The surface to be covered here is awkward: greasy and aromatic side chains sit beside a crowd of acidic ones, with exposed loop backbone close by. A binder has to fill the greasy part, answer the negative charge and satisfy the polar groups, all at once.

The target is a UBC core domain-containing protein from Mesangiospermae: MALGSGSSVVVPRNFRLLEELERGEKGIGDGTVSYGMDDGDDIYMRSWTGTIIGPHNSVHEGRIYQLKLFCDKDYPVKPPSVRFHSRINMSCVNHETGVVEPKKFGLLGSWQSEYTMEDILTQLKKEMAAPQNRKLVQPPEGTYF

The starting binder, a 71-residue minibinder: MKKFSKKELRKIRKEVKKEFLERQIKYFLAQLKMYIEKVASGEIERSPVYDNYFKEYAKKLIKKIEELEKL

Predicted complex (target, then binder):
């Protein structure tokens, strides 16, 4: 049976990503979380850049963080891979690579197909203010992995 | 840095909106075209679920084209 051959991954994936594209360009909440597509000619909408403004009452406060999200062919059945481009010291982020580790970040580790890139960025922002990150010494602002 | 008049701000906002619409139209059209081509080639099997998504996003594309024409 040909059920689920590339067709279900591509067709439902692409429509899901069109919805996310529209949402990201319309604007999300107070604007402290945003994202957009990297390559205007990539019809598979794989590579995205996210932005988080560090929350109040955190060591990240006032800093602007850029992240890369990559939605592979099996998105949204599987999560995107996520890595920080801007240097950050944060418990769920690999300090060598900037990768958000699924084992330490529940949205990626216990992924549900209904979760979105907005959900990922919003939860990462919340965790910046979490107790485990409260006292972490941060690298210089404006440095990159 | 640069201070813009109200007239200049309206022009900038219109240009930004036009760019967003043009980009969204490009992507919506490409995805709808790709779906049709893959169904025709047999790479994708049709289903009521996928056809409903196609219809929904075709309606959104038409609305975006109409919005662009009004600018």
């Amino acid at each position: 049976m040909a059920l689920g051959s590339g067709s279900s991954v591509v067709v439902p994936r692409n429509f899901r990503l069109l919805e996310e594209l529209e949402r990201g360009e319309k604007g999300i909440g107070d604007g402290t979380v945003s994202y957009g597509m990297d390559d205007g000619d990539d019809i598979y909408m794989r590579s995205w850049t996210g932005t988080i403004i560090g929350p109040h009452n955190s060591v990240h406060e006032g800093r602007i963080y850029q992240l890369k999200l990559f939605c592979d062919k099996d998105y949204p059945v599987k999560p995107p891979s996520v890595r920080f481009h801007s240097r950050i010291n944060m418990s769920c982020v690999n300090h060598e690579t900037g990768v958000v580790e699924p084992k330490k970040f529940g949205l990626l580790g216990s992924w549900q197909s209904e979760y979105t890139m907005e959900d990922i960025l919003t939860q990462l922002k919340k965790e910046m203010a979490a107790p485990q990150n409260r006292k972490l010494v941060q690298p210089p602002e404006g440095t990159y992995f | 840095m640069k201070k813009f008049s109200k007239k200049e701000l309206r022009k900038i906002r219109k240009e930004v909106k036009k760019e967003f619409l043009e980009r969204q139209i490009k992507y919506f059209l490409a995805q709808l075209k790709m779906y049709i081509e893959k169904v025709a080639s047999g790479e994708i099997e049709r289903s009521p679920v996928y056809d409903n998504y196609f219809k929904e996003y075709a309606k959104k594309l038409i609305k975006k084209i109409e919005e662009l024409e009004k600018l």

Every structure and every binding result below comes from a model; nothing has been measured.

In the starting model, two binder helices cover the site. On helix 1, R23 and K26 pair with the target's E25 and D41, Y27 covers L21, M37 and G40, and Q31 and M34 reach the loop around I43. On helix 2, Y50, Y53 and Y57 lie against the target's P12, F15 and L18, while K60 and K64 pair with E22. This binder is the first template.

## Y53→R

Could Y53→R weaken the interaction with the target? Yes, the prediction is that it weakens it. In the template, the binder's Y53 on helix 2 rests against the target's F15. With R53, the model no longer settles on a reliable placement. A likely reason is that a charged, flexible chain is a poor substitute for an aromatic ring beside F15. The template stays as it was.

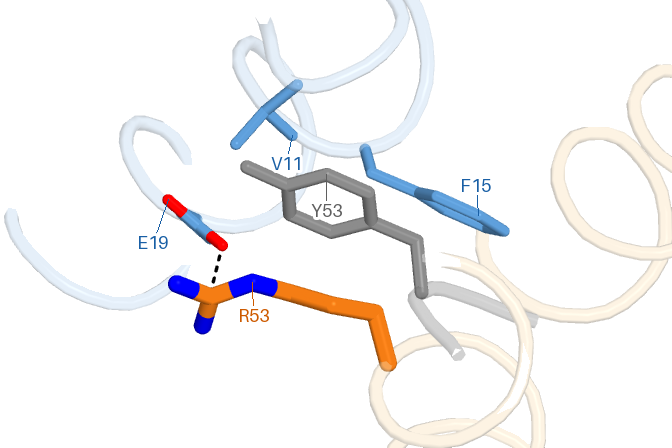
The binder's Y53→R, with the old side chain in gray, the new one in orange and the target's V11, F15 and E19 in blue. Here and below, any dashes link polar atoms that lie close in one sampled model; the text follows the consensus of the predictions, so the two can differ.

## K26→P + E43→D + Y57→F

Is predicted binding better after K26→P + E43→D + Y57→F, or not? Not better; about the same. On helix 1, K26 bonds to the backbone of the target's G40 and pairs with D41; P26 makes no steady contact. E43, in the binder's loop, touches nothing steadily before or after. On helix 2, Y57 loses its hydrogen bond to F15's backbone, but F57 still covers F15 and L18 and adds E19. The contacts don't explain why the losses cost so little, and the three mutations can't be separated. The template is unchanged.

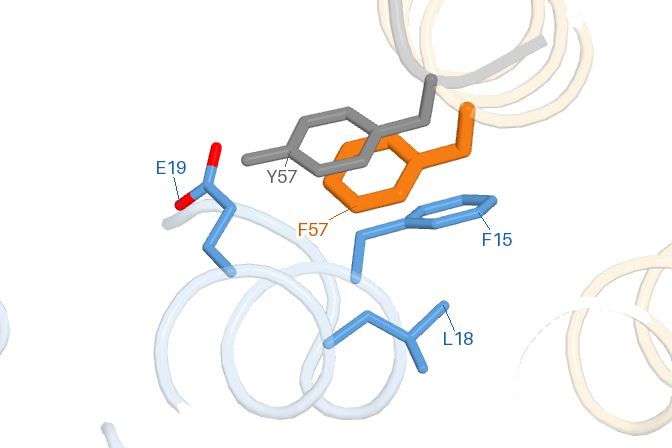
The binder's Y57→F, shown with the target's F15, L18 and E19.

## Q31→M

If Q31→M were made, would binding to the target suffer? Yes, predicted binding would suffer. Midway along helix 1, Q31 hydrogen-bonds to the target's N14 and to I43's backbone, and lies against N14, L18 and M45. The M31 model gives no dependable placement. Methionine's side chain can't replace those hydrogen bonds, which may be part of the cost in this template. The template is kept.

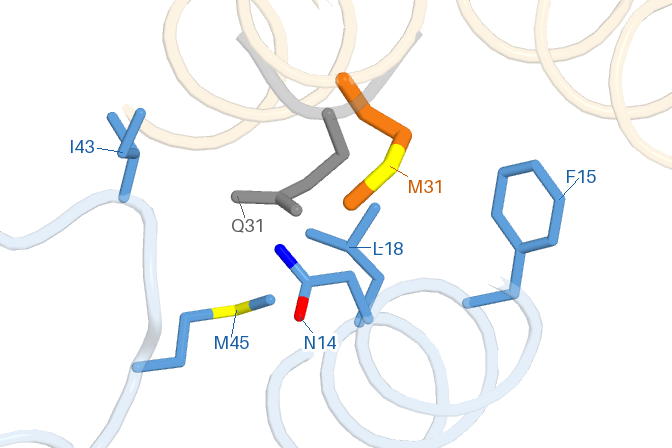
The binder's Q31→M, shown with the target's N14, F15, L18, I43 and M45.

## Y57→H

Would the Y57→H mutant bind the target less well than the template? No, it is predicted to bind far better. H57 still covers the target's F15 and L18, but the hydrogen bond to F15's backbone is gone. Elsewhere, the binder's Y27 gains L18 and F28 trades L18 for F15, while Q24 loses its bond to E25 and Q31 loses L18. These contacts don't explain so large a gain. H57 is carried forward into a new template.

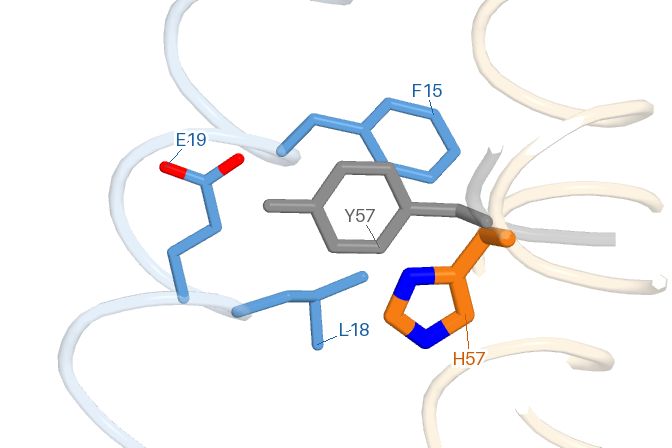
The binder's Y57→H, shown with the target's F15, L18 and E19.

## F20→M + Q31→M + K38→E

If we swap in the F20→M + Q31→M + K38→E mutant, does the binder hold onto the target any differently? Yes, it is predicted to hold on better. All three positions are on helix 1, and the whole pose shifts. F20 leaned on the target's E25, which M20 only grazes. Q31's side-chain bonds to N14 and I43's backbone disappear; M31 instead covers N14, L18, Y44 and M45, and its own backbone bonds to N14. K38 did little, whereas E38 hydrogen-bonds to N14.

Around them, Q24 regains E25, Y27 swaps L18 for M45, F28 swaps F15 for L18, and Y50 loses V11. The greater greasy coverage at 31 may help, but no single mutation can take the credit, and M31 alone did poorly in the first template. All three join H57 in the new template.

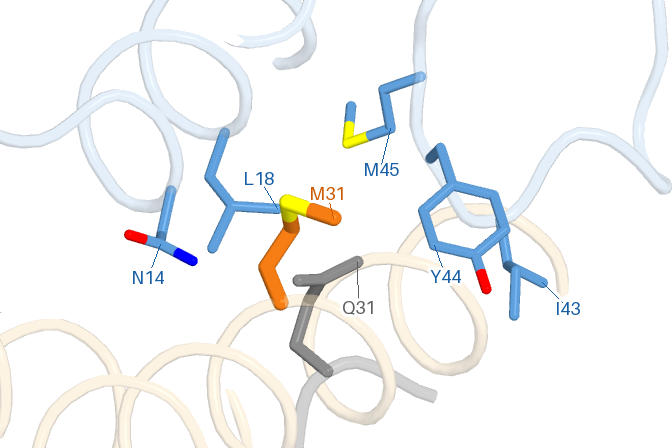
The binder's Q31→M in this mutant, shown with the target's N14, L18, I43, Y44 and M45.

## R23→H

Could R23→H weaken the interaction with the target? Unlikely; it is predicted to stay about the same. R23, near the start of helix 1, forms a salt bridge with the target's E25, and H23 keeps hold of E25 through a hydrogen bond. Retaining a polar partner for that acid is probably enough. The template doesn't change.

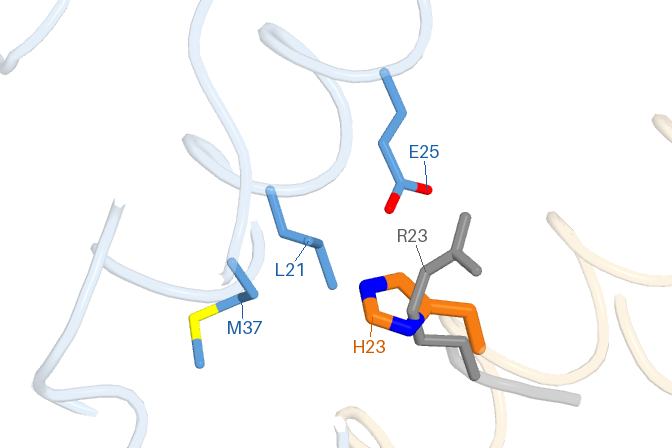
The binder's R23→H, shown with the target's L21, E25 and M37.

## M31→H + Y50→F + H57→V

Is predicted binding better after M31→H + Y50→F + H57→V, or not? Not. It's far worse. H31 keeps the target's N14, L18 and M45 and bonds to I43's backbone, but loses Y44. On helix 2, F50 keeps P12 but gives up V9 and the bond to V10's backbone. V57 keeps F15 and L18 but loses E19, which H57 both touched and bonded. The binder's Y35 and E38 also lose N14. Phenylalanine and valine have no polar side-chain group to restore the missing bonds, a plausible part of the loss, though the mutations came together. The template stands.

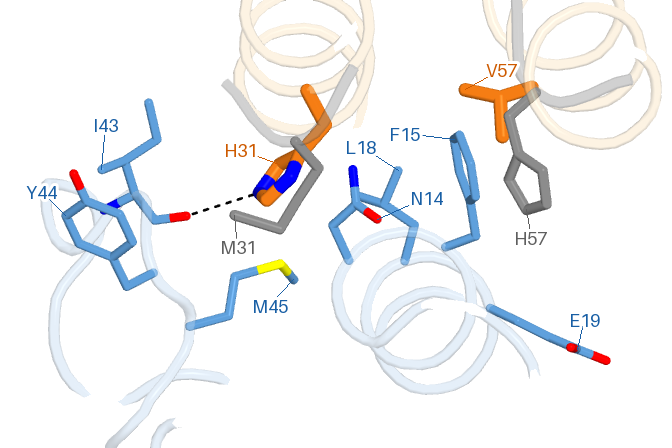
The binder's M31→H and H57→V, shown with the target's N14, F15, L18, E19, I43, Y44 and M45.

## Q24→E + M34→E + Y35→F

If Q24→E + M34→E + Y35→F were made, would binding to the target suffer? Yes, predicted binding would suffer badly. In the template, three helix 1 residues share this work: Q24 bonds to the target's E25, M34 covers I43 and Y44, and Y35 covers N14 and F15. None of the replacements is placed with confidence. Two added negative charges facing an acidic target probably hurt, but the mutant can't say which change matters most. The template remains.

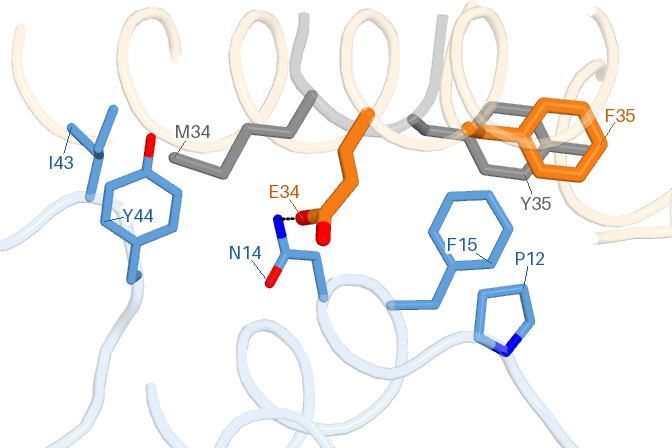
The binder's M34→E and Y35→F, shown with the target's P12, N14, F15, I43 and Y44.

## Q24→D + Y27→S + A30→R

Would the Q24→D + Y27→S + A30→R mutant bind the target less well than the template? Yes, far less well, by prediction. Q24 bonds to the target's E25. Y27 covers L21, M37, G40 and M45 and bonds to D39's backbone. A30 sits against I43. The new model offers no trustworthy placement for any of the three. Serine is too small to cover what the tyrosine covers, which may contribute, but the mutations aren't separated. The template is retained.

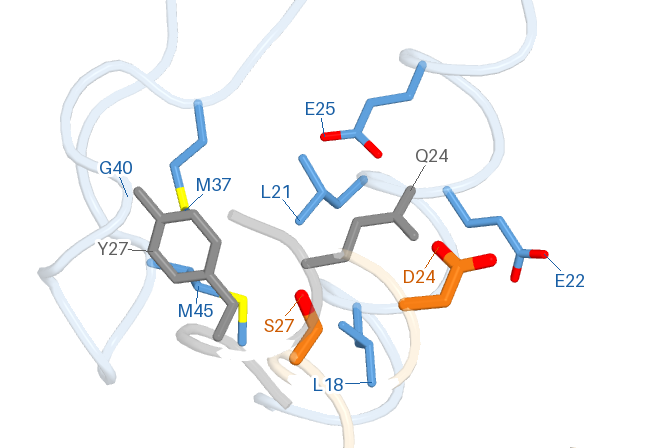
The binder's Y27→S and Q24→D, shown with the target's L18, L21, E22, E25, M37, G40 and M45.

## K26→Y + E38→H + I44→H

If we swap in the K26→Y + E38→H + I44→H mutant, does the binder hold onto the target any differently? Yes, it is predicted to lose much of its hold. K26 pairs with the target's D41 and bonds to G40's backbone, E38 bonds to N14, and I44, in the binder's loop, only brushes N14. The replacements have no reliable placement. Losing K26's charge is a tempting explanation, yet the earlier P26 mutant lost it too and held steady, so the cause stays open. The template carries on.

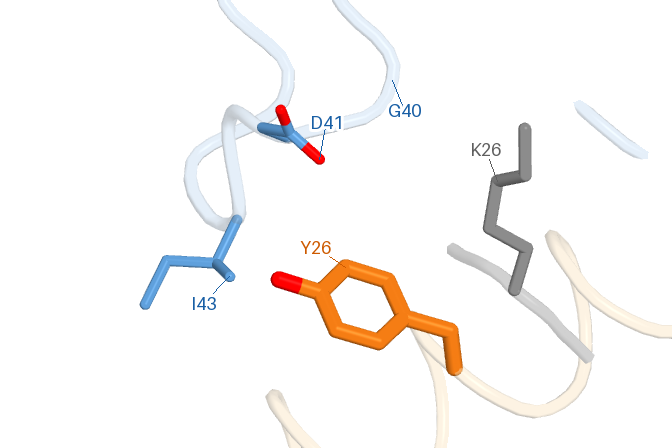
The binder's K26→Y, shown with the target's G40, D41 and I43.

## E38→T

Could E38→T weaken the interaction with the target? Yes, it likely weakens it greatly. E38, towards the end of helix 1, hydrogen-bonds to the target's N14; T38 isn't placed with confidence. Threonine is shorter and may not reach N14. This is a single mutation, so the predicted loss belongs to position 38. The template keeps E38.

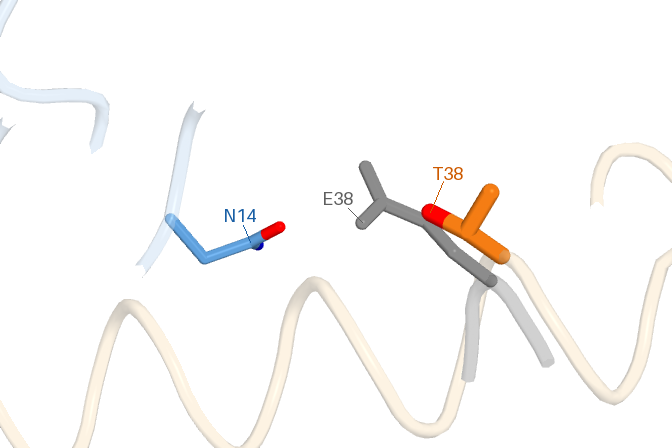
The binder's E38→T near the target's N14, with the mutant laid onto the earlier design's pose.

## M31→H

Is predicted binding better after M31→H, or not? Not better; about unchanged. H31 covers the same target residues as M31: N14, L18, Y44 and M45. M31's backbone bond to N14 gives way to a side-chain bond, and another reaches I43's backbone. Nearby, the binder's Q24 gains L21 while Y35 loses N14. Keeping the greasy coverage probably keeps the binding level. It also suggests that H31 alone doesn't account for the collapse seen when it came with F50 and V57. The template still has M31.

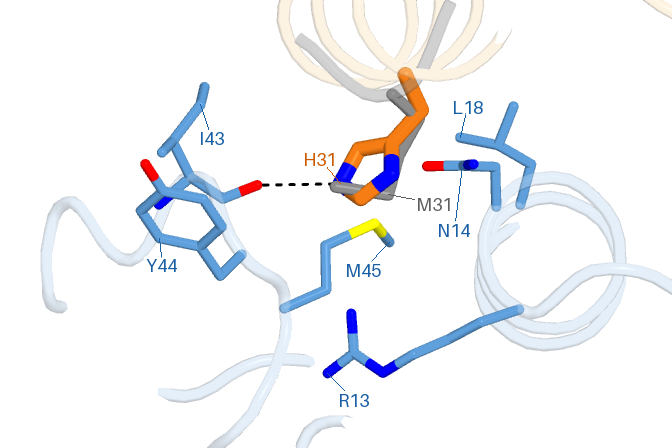
The binder's M31→H, shown with the target's R13, N14, L18, I43, Y44 and M45.

## Y27→R

If Y27→R were made, would binding to the target suffer? Yes, predicted binding would suffer severely. Y27 covers the target's L21, M37, G40 and M45 and bonds to D39's backbone, while R27 has no dependable placement. Arginine could suit the nearby acids, but it lacks the aromatic ring, which is probably what the greasy residues need. The template is untouched.

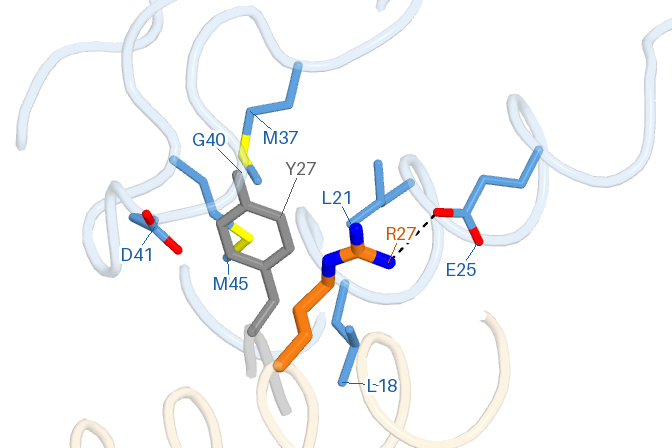
The binder's Y27→R, shown with the target's L18, L21, E25, M37, G40, D41 and M45.

## Y27→H + M34→E + F54→W

Would the Y27→H + M34→E + F54→W mutant bind the target less well than the template? Yes, far less well, the model predicts. Y27 does the work just described, M34 covers the target's I43 and Y44, and F54, on helix 2, sits against F15. None of the new side chains is confidently placed. A charged glutamate is a poor match for I43, which may add to the loss, but the three mutations are tangled together. The template persists.

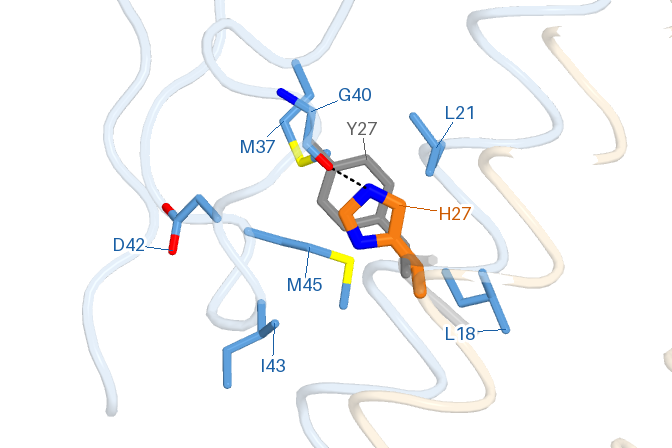
The binder's Y27→H, shown with the target's L18, L21, M37, G40, D42, I43 and M45.

## K64→E

If we swap in the K64→E mutant, does the binder hold onto the target any differently? Yes, it is predicted to lose much of its hold. K64, on helix 2, forms a salt bridge with the target's E22. E64 puts like charge near E22 and pairs instead with the target's own K26. The pose shifts: the binder's M20 meets that same lysine, and Q24 and Y27 gain L18, while Q24 loses E25 and F28 loses L18 and E22. Repulsion from E22 is the likely driver. The template keeps K64.

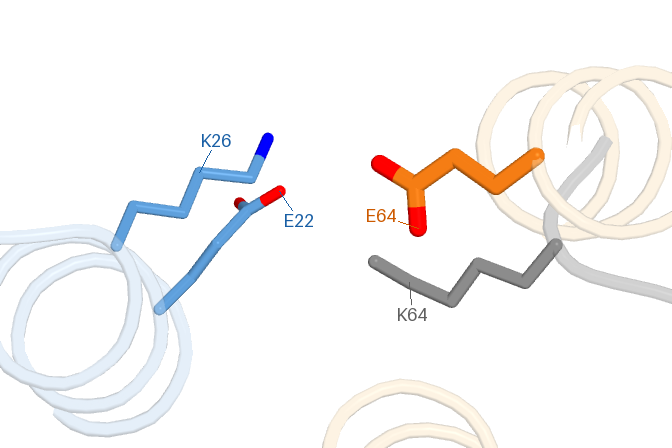
The binder's K64→E near the target's E22 and K26, with the old binder laid onto the new pose.

## A30→W

Could A30→W weaken the interaction with the target? Yes, it likely weakens it greatly. A30, on helix 1, sits against the target's I43, and W30 still does. But the binder's M34 loses I43 and Y35 loses N14. The much larger side chain probably crowds its neighbours. The template keeps A30.

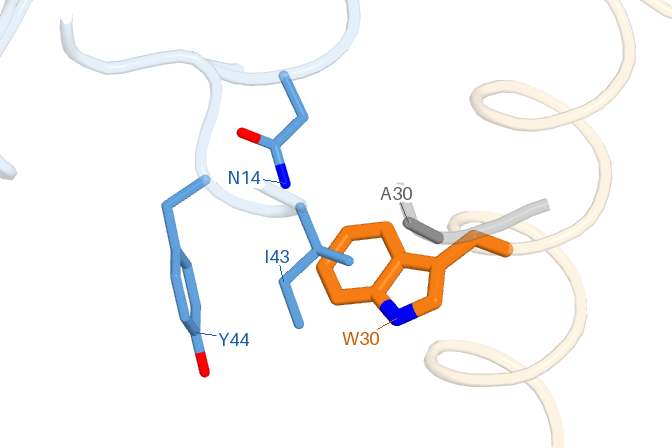
The binder's A30→W, shown with the target's N14, I43 and Y44.

## Where the template ends up

The overall best is the template carrying F20→M, Q31→M, K38→E and Y57→H, predicted to bind far better than the starting binder: MKKFSKKELRKIRKEVKKEMLERQIKYFLAMLKMYIEEVASGEIERSPVYDNYFKEHAKKLIKKIEELEKL

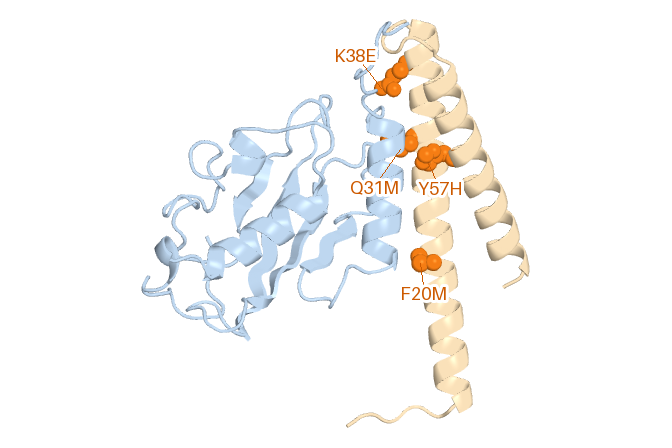
The whole final complex, with the target in pale blue, the binder in pale orange and the side chains that differ from the start as orange spheres.

## What this target wants from a binder

The predictions favor aromatic rings at binder positions 27 and 53. Arginine alone fails at both, and serine and histidine at 27 appear only in mutants that lose badly, though in company.

They favor histidine at 57, which brings a large gain by itself. Phenylalanine there came with a level result and valine with a large loss, both among other mutations.

Position 31 wants a side chain that covers N14, L18, Y44 and M45. Methionine and histidine serve about equally in the final template, but methionine alone did worse in the first, so context matters.

Charge should answer charge. A lysine at 64 suits the target's E22 and a glutamate there is costly, while arginine or histidine at 23 can hold E25. At 38, glutamate bonded to N14 is favored over threonine. Position 26 is unresolved.

Position 30 should stay small. Acids at 24 and 34 are best avoided, as is losing tyrosine at 50, but those warnings rest on combined mutations and remain tentative.